User: A phenylalanine in one of the target's loops sits at the heart of this site, ringed by binder side chains. The target is a phage tail protein from Alcaligenaceae, possibly a single domain of it, and the binder is a 68-residue minibinder.

Target sequence: MKTVYQTDADGLYLYEAQANELPFSPGRFNIPFGAHSEAPPEKRPGMVARLAGSQWVMVEDHRKTPLWDVETGQVYAVGTSVNVNGTDLAYPGWGPLPSWLTSTKPEASSTEPVDGAANA

Starting binder: SEKEERKIFYSLIDEAYKLAEIIKPKPPKKYRLAMIHIDAIKASGNIKQIDILKELKVKLKKIIKENQ

Modelled complex:
Amino acid sequence: MKTVYQTDADGLYLYEAQANELPFSPGRFNIPFGAHSEAPPEKRPGMVARLAGSQWVMVEDHRKTPLWDVETGQVYAVGTSVNVNGTDLAYPGWGPLPSWLTSTKPEASSTEPVDGAANA
Amino acid sequence: SEKEERKIFYSLIDEAYKLAEIIKPKPPKKYRLAMIHIDAIKASGNIKQIDILKELKVKLKKIIKENQ
Repeated sequence: MKTVYQTDADGLYLYEAQANELPFSPGRFNIPFGAHSEAPPEKRPGMVARLAGSQWVMVEDHRKTPLWDVETGQVYAVGTSVNVNGTDLAYPGWGPLPSWLTSTKPEASSTEPVDGAANA
Repeated sequence: SEKEERKIFYSLIDEAYKLAEIIKPKPPKKYRLAMIHIDAIKASGNIKQIDILKELKVKLKKIIKENQ
């Protein structure tokens, strides 16, 4: 048995698992796809380990963070496509917040599209 | 590319199964171990383990030769 560290499709750390030794390949193990043999860095609040190539990188984890669209003041659901300056963008829920999202709930008076936000 | 690596991976899997079937009557214990080995790698879907499959192919061919 060998301890391995499973990731999801984006490379975000999920859980520890065990890999079995292969019958005809002593010292070789059946590594699941997306698993890594080295442990992720120590867990930190608001962060998640991401496997980038063969190395762990700690990234911001906003998958469960309430997020708002800065321009509209509306709640943003992670992964939703929004048009920003003519380009369709989506935030995957990890990594630094883009400038068009905020984790601070905006004031209600700032959510109207005709109020001052159009001049920013 | 990942698409080409996946194609190679499953081609090696299919080849390994064919070699294991040749072993089945001589000896059946090594056939059973080969099936466990191949089934495990196929189930993992880890296309980066192509080198293990290439090593397995060599070992299975050696078993076939030793038991002709």

How do they meet?

Expert: All structures and binding outcomes here are computational estimates, with nothing measured. That residue is the target's Phe24, which lies against the binder's second and third helices, as does target Leu22. The binder loop joining those helices meets target residues Phe29 to Phe33, and binder Glu55 forms a salt bridge with target Arg28.

User: Does changing binder His37 to Asp improve binding?

Expert: Yes, an improvement is predicted. On the second helix, His37 touches target Leu22, Pro23 and Phe24 and hydrogen-bonds to the Phe24 backbone. Asp keeps all this and adds hydrogen bonds to target Ser25 and its backbone. A compact carboxylate suits such donors, which probably outweighs binder Leu33 losing contact with Pro23. Asp37 is carried forward.

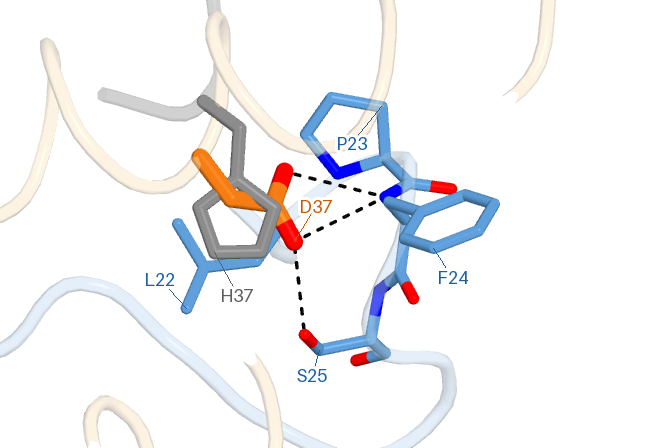
His37 to Asp beside target Leu22, Pro23, Phe24 and Ser25, with the old side chain gray, the new one orange and target residues blue. Dashes in these pictures mark polar contacts in a single prediction; the discussion ignores those that don't recur across predictions.

User: Is Gln49 to Tyr better, worse or a tie?

Expert: Much worse, by prediction. From the binder's loop, Gln49 hydrogen-bonds to the backbone of target Phe29 and Ile31. With Tyr, the binder has no reliable placement. A bulky ring probably cannot stand in for an amide so close to the target backbone.

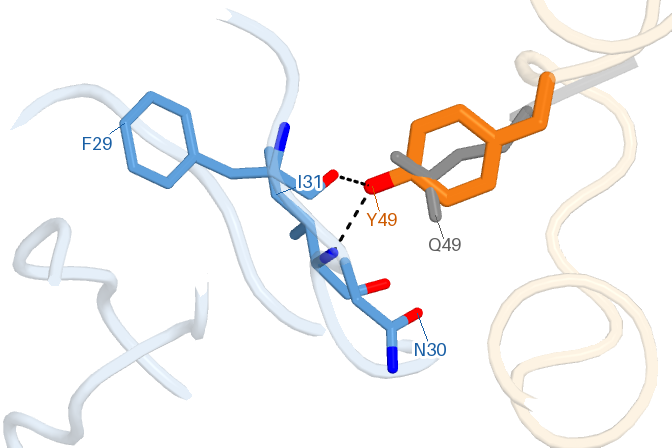
Gln49 to Tyr with target Phe29, Asn30 and Ile31.

User: Which way do Ser44 to Ala and Gln49 to Asn together shift affinity?

Expert: Upward; predicted affinity rises. Ala44, on the second helix, gives up serine's hydrogen bond to target Asn30 and only grazes the target. Asn49 picks up a bond to Asn30 and keeps the one to the Ile31 backbone, though it loses Phe29. Nearby, binder Asn46 trades its bond to the target's Ile31 backbone for one to Ala35, and binder Lys48 meets target His36. The shorter side chains may let the loop settle better, but neither can be credited alone. Both are kept.

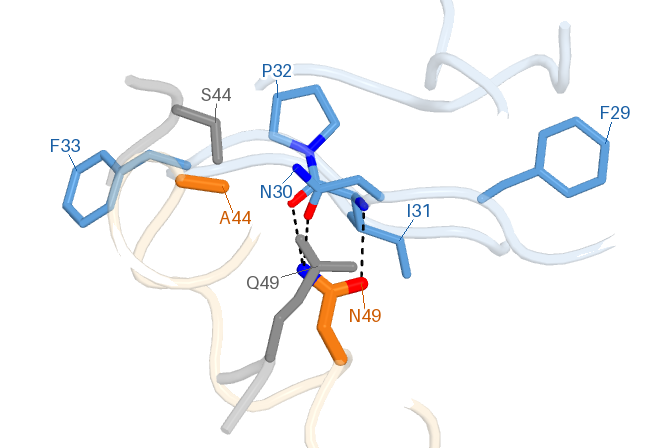
Ser44 to Ala and Gln49 to Asn with target Phe29 through Phe33.

User: Suppose Ala40 becomes Ser. What happens to binding?

Expert: It is expected to weaken sharply. Ala40, on the second helix, hydrogen-bonds through its backbone to target Asn30. Ser could in principle do the same, yet no dependable complex emerges. The contacts don't explain this, though there may be little room for a hydroxyl.

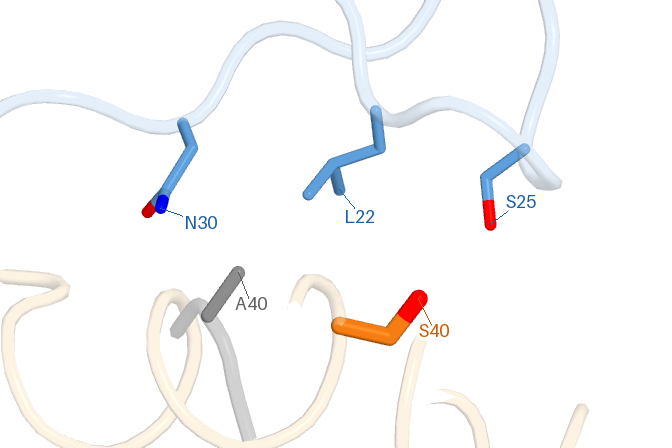
Ala40 to Ser, laid onto the earlier design's pose, near target Leu22, Ser25 and Asn30.

User: Would Gly45 to Tyr with Lys48 to Arg help or hurt?

Expert: Hurt, and badly, in the prediction. In the binder's loop, Gly45 brushes target Phe33 and Lys48 rests against target His36. The new design has no trustworthy binding position. Glycine permits turns that other residues resist, so Tyr may distort the loop, but Arg could also contribute.

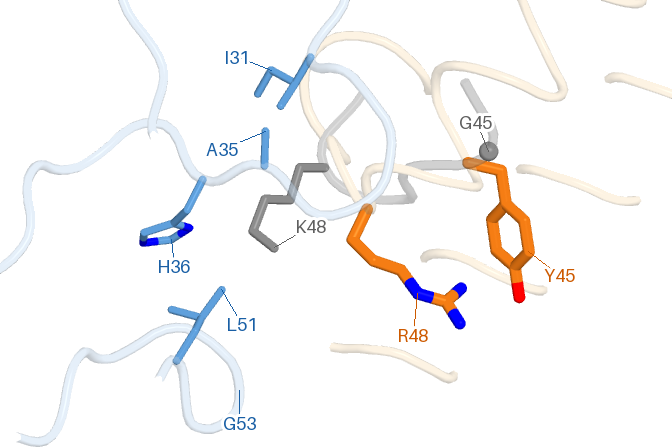
Gly45 to Tyr and Lys48 to Arg, laid onto the earlier pose, near target Ile31, Ala35 and His36.

User: Do Asp37 to Glu and Ala44 to Asn improve on the best design so far?

Expert: No, a large regression is predicted. Glu37 preserves the hydrogen bonds to target Phe24 and Ser25, and Asn44 adds bonds to target Asn30. However, binder Asn46 loses its contact with target Ile31 and its bond to the Ala35 backbone. The longer side chains may make their bonds at the cost of displacing the loop.

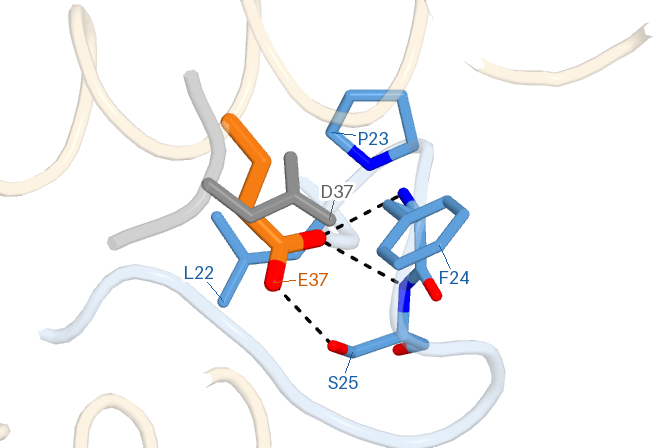
Asp37 to Glu with target Leu22, Pro23, Phe24 and Ser25.

User: How would you rate binder Ile36 to Ala?

Expert: Worse, according to the prediction. Both side chains touch target Phe24 from the second helix, but a methyl group offers much less nonpolar surface, which probably explains the drop.

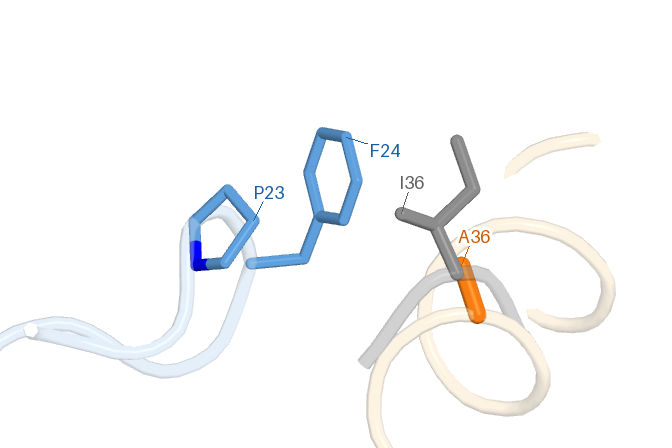
Ile36 to Ala with target Pro23 and Phe24.

User: Where does affinity go with Ile41 to Met and Glu55 to Trp?

Expert: Steeply downward, as computed. Ile41, on the second helix, lies against target Leu22, while Glu55, on the third, pairs with target Arg28. Met is longer and more flexible, and Trp cannot form a salt bridge. Either could be why the binder finds no convincing fit.

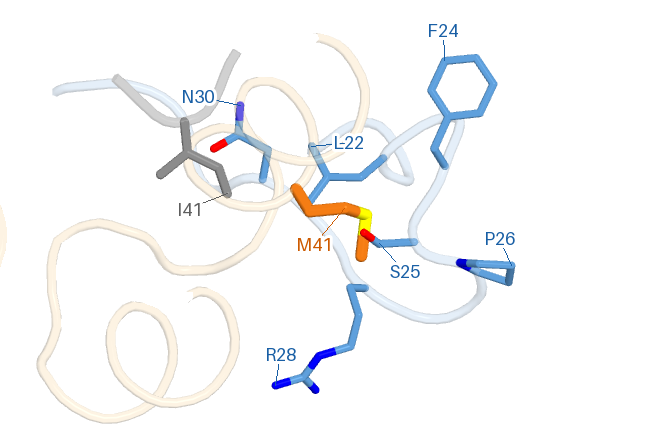
Ile41 to Met, laid onto the earlier pose, near target Leu22, Arg28 and Asn30.

User: Suppose Ile41 to Met comes with Glu55 to Phe instead?

Expert: Predicted binding again weakens greatly, with no reliable arrangement. Phe is smaller than Trp but likewise offers target Arg28 no negative charge. Both designs contain Met41, so the lost salt bridge cannot be separated from altered contact with target Leu22.

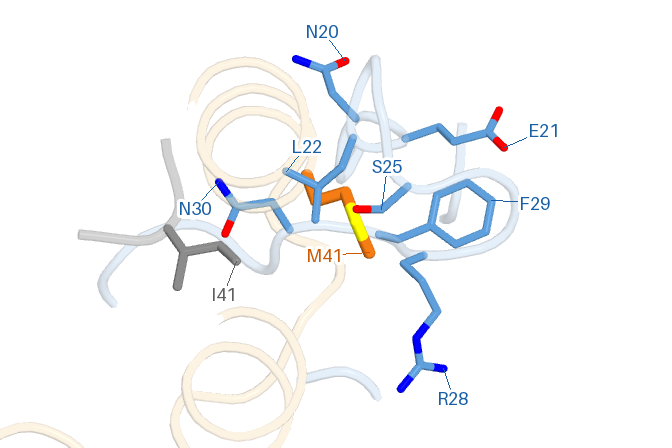
Ile41 to Met, laid onto the earlier pose, near target Leu22, Phe29 and Asn30.

User: Does Ala44 to Val help or hurt?

Expert: It is predicted to hurt severely. Ala44 lightly touches target Asn30 through Phe33, and with Val the binder's placement becomes uncertain. A branched side chain may crowd that stretch, and valine is also less comfortable in a helix.

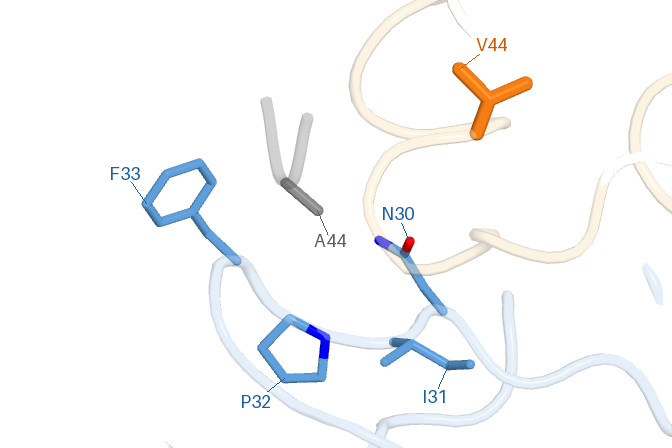
Ala44 to Val, laid onto the earlier pose, beside target Asn30 through Phe33.

User: Is Ala44 to Lys with Asn46 to His an improvement?

Expert: No, the modelled regression is large, and no credible complex forms. Binder Asn46 hydrogen-bonds to the backbone of target Pro32 and Ala35. A histidine ring may not reproduce that geometry, while Lys puts a long, charged chain where only a methyl group sat. Their separate effects are unknown.

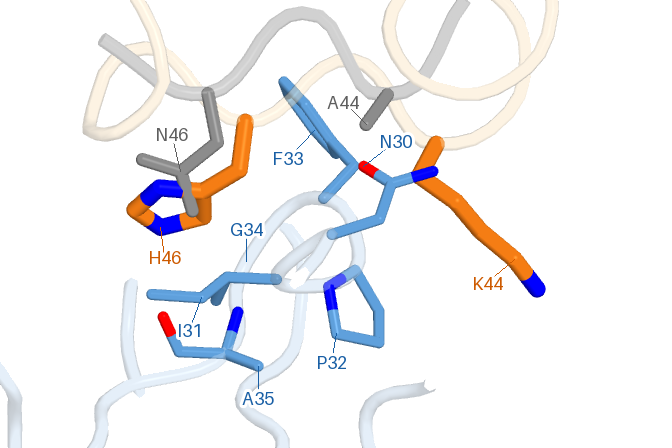
Ala44 to Lys and Asn46 to His with target Asn30 through Ala35.

User: And Ala44 to Asn alone: better, worse or level?

Expert: Worse, as modelled. Asn replaces alanine's light contacts with hydrogen bonds to target Asn30 and its backbone, and leans against Pro32. Those bonds apparently do not repay the extra bulk. The loss is smaller than when Glu37 accompanies it, suggesting that lengthening Asp37 carries its own cost.

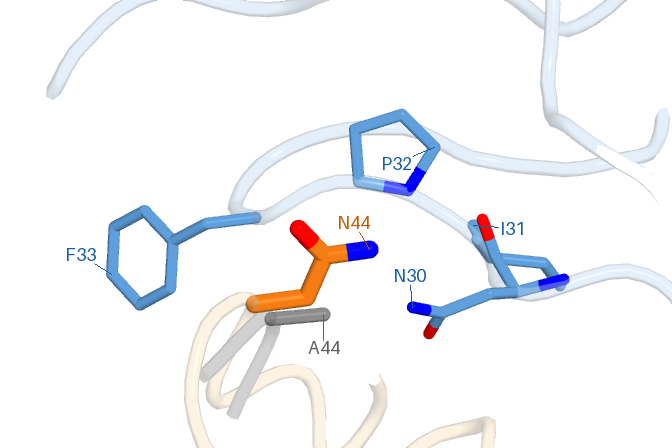
Ala44 to Asn with target Asn30, Ile31, Pro32 and Phe33.

User: What direction do you expect from Leu33 to Glu, Ala40 to Leu and Ile41 to Val?

Expert: Far downward in predicted affinity, with no clear binding position. All lie on the binder's second helix. Glu puts a charge where Leu touches target Phe24, Leu40 adds bulk by target Asn30, and Val offers target Leu22 less surface. Any of these could contribute.

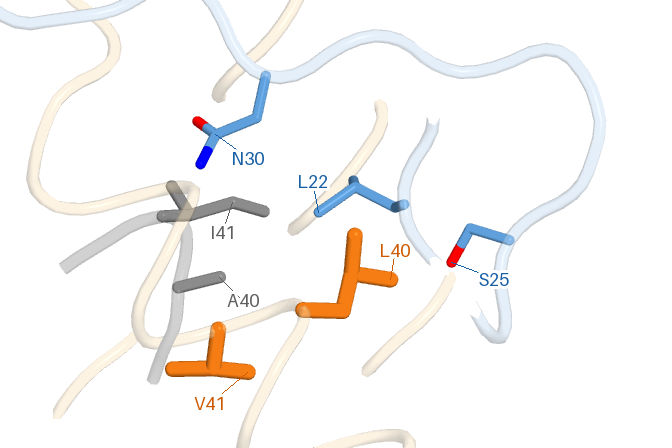
Ala40 to Leu and Ile41 to Val, laid onto the earlier pose, near target Leu22, Ser25 and Asn30.

User: What if the design takes Leu33 to Ile, Lys48 to Trp and Ile52 to Met?

Expert: Binding is expected to weaken greatly. The original residues contact target Phe24, His36, and Leu22 with Arg28, respectively, and the new design has no dependable fit. Ile33 and Met52 remain nonpolar but change shape, while Trp48 adds a large ring. No single cause can be picked out.

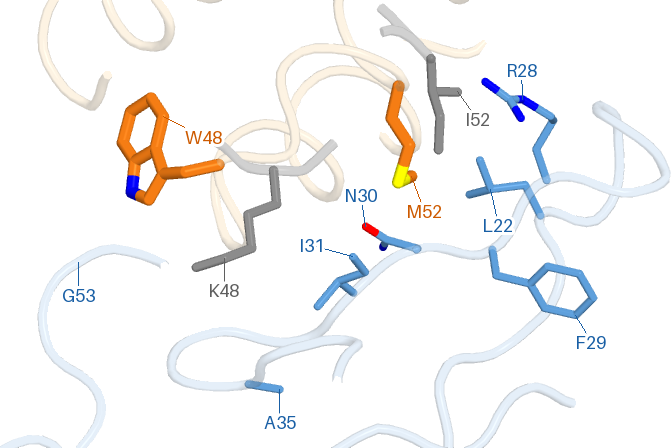
Lys48 to Trp and Ile52 to Met, laid onto the earlier pose, near target Leu22, Arg28, Ile31 and Ala35.

User: Would Asp37 to Pro, Ala40 to Ser and Glu55 to Ala help or hurt?

Expert: Hurt considerably, the prediction says, leaving the complex ill-defined. Pro removes the carboxylate by target Ser25 and may kink the helix, and Ala55 cannot pair with target Arg28. Ser40 does comparable harm alone, so this says little about the other two.

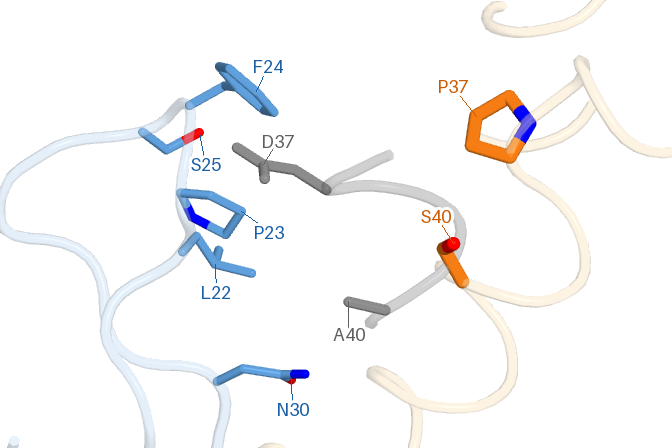
Asp37 to Pro and Ala40 to Ser, laid onto the earlier pose, near target Leu22 through Ser25 and Asn30.

User: Do Tyr17 to Arg, Lys48 to Asp and Lys54 to Glu improve binding?

Expert: Yes, the computed result is an improvement. Asp48 hydrogen-bonds to target His36, which Lys only touched, and a carboxylate is a natural partner for histidine. Binder Lys30 and Ala34 also gain contact with target Phe24, while Ile36 shifts to Pro23. Positions 17 and 54, on the first and third helices, make no lasting target contact before or after. Asp48 is the likeliest contributor, though it is not tested alone. All three are carried forward.

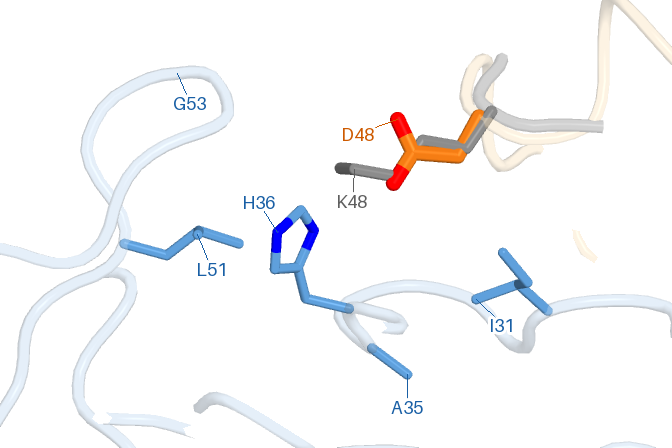
Lys48 to Asp near target Ile31, Ala35 and His36.

User: How does binder Lys30 to Pro compare with the best design so far?

Expert: It is predicted to be much worse, with no settled placement. Lys30, on the second helix, lies against target Phe24. Proline lacks that reach and restricts the backbone, so it may disturb both the contact and the helix.

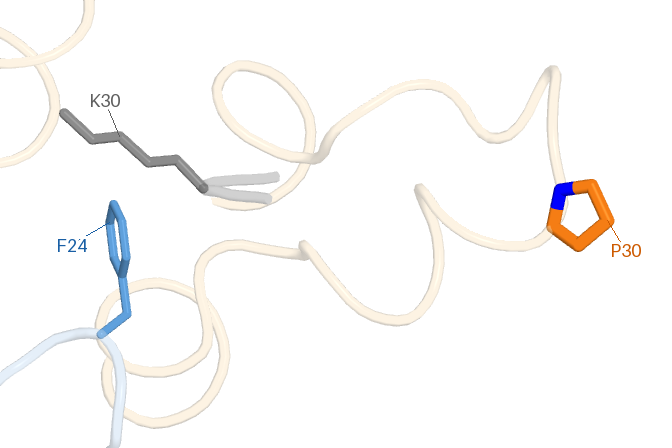
Lys30 to Pro, laid onto the earlier pose, beside target Phe24.

User: Which way does affinity move with Leu33 to Phe and Asn49 to Leu?

Expert: Sharply downward in the prediction, and the binder cannot be placed reliably. Leu49 cannot make asparagine's side-chain hydrogen bonds around target Asn30 and Ile31, and the binder's new Phe33 may crowd target Phe24. The blame cannot be divided.

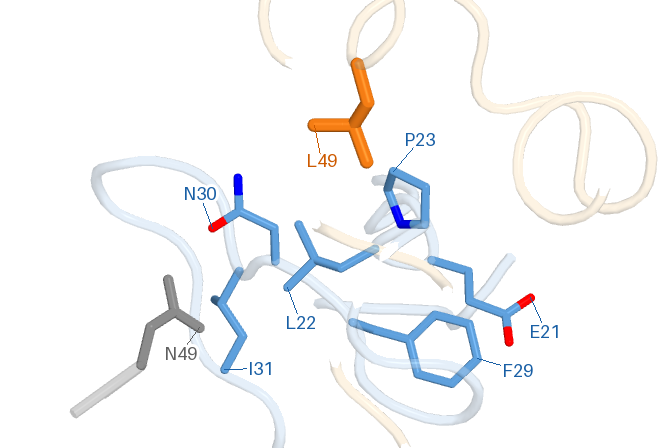
Asn49 to Leu, laid onto the earlier pose, near target Phe29, Asn30 and Ile31.

User: Which design is best overall?

Expert: The one carrying Arg17, Asp37, Ala44, Asp48, Asn49 and Glu54. It is predicted to bind far better than the starting design, with a confidently modelled interface.

Final binder: SEKEERKIFYSLIDEARKLAEIIKPKPPKKYRLAMIDIDAIKAAGNIDNIDILEELKVKLKKIIKENQ

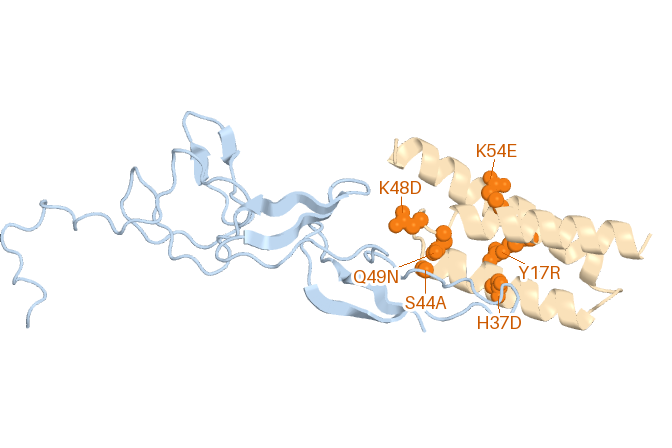
The final complex, with the target pale blue, the binder pale orange and side chains that differ from the start as orange spheres.

User: What does this target want from a binder?

Expert: The predictions favor nonpolar cover for its Leu22, Pro23 and Phe24. Binder Leu33, Ala34, Leu56, Leu60, Ile63 and the chains of Lys30 and Lys59 surround Phe24, while Ile36 meets Pro23, and Ile41 and Ile52 meet Leu22.

Around that patch, they favor short polar side chains: Asp37 for target Ser25 and the Phe24 backbone, Asn49 for Asn30 and Ile31, Asn46 for the Pro32 and Ala35 backbone, and probably Asp48 for His36. Binder Asp51 and Glu55 supply negative charge for target Arg28. Positions 40 and 44 do best with alanine.

They disfavor enlarging those alanines, trimming Ile36, placing Tyr at 49 or putting proline at 30. Designs that add rings to the binder's loop or remove Glu55 also fare poorly, though mostly in combinations that obscure the cause. An extra hydrogen bond appears worthwhile only when the side chain making it fits.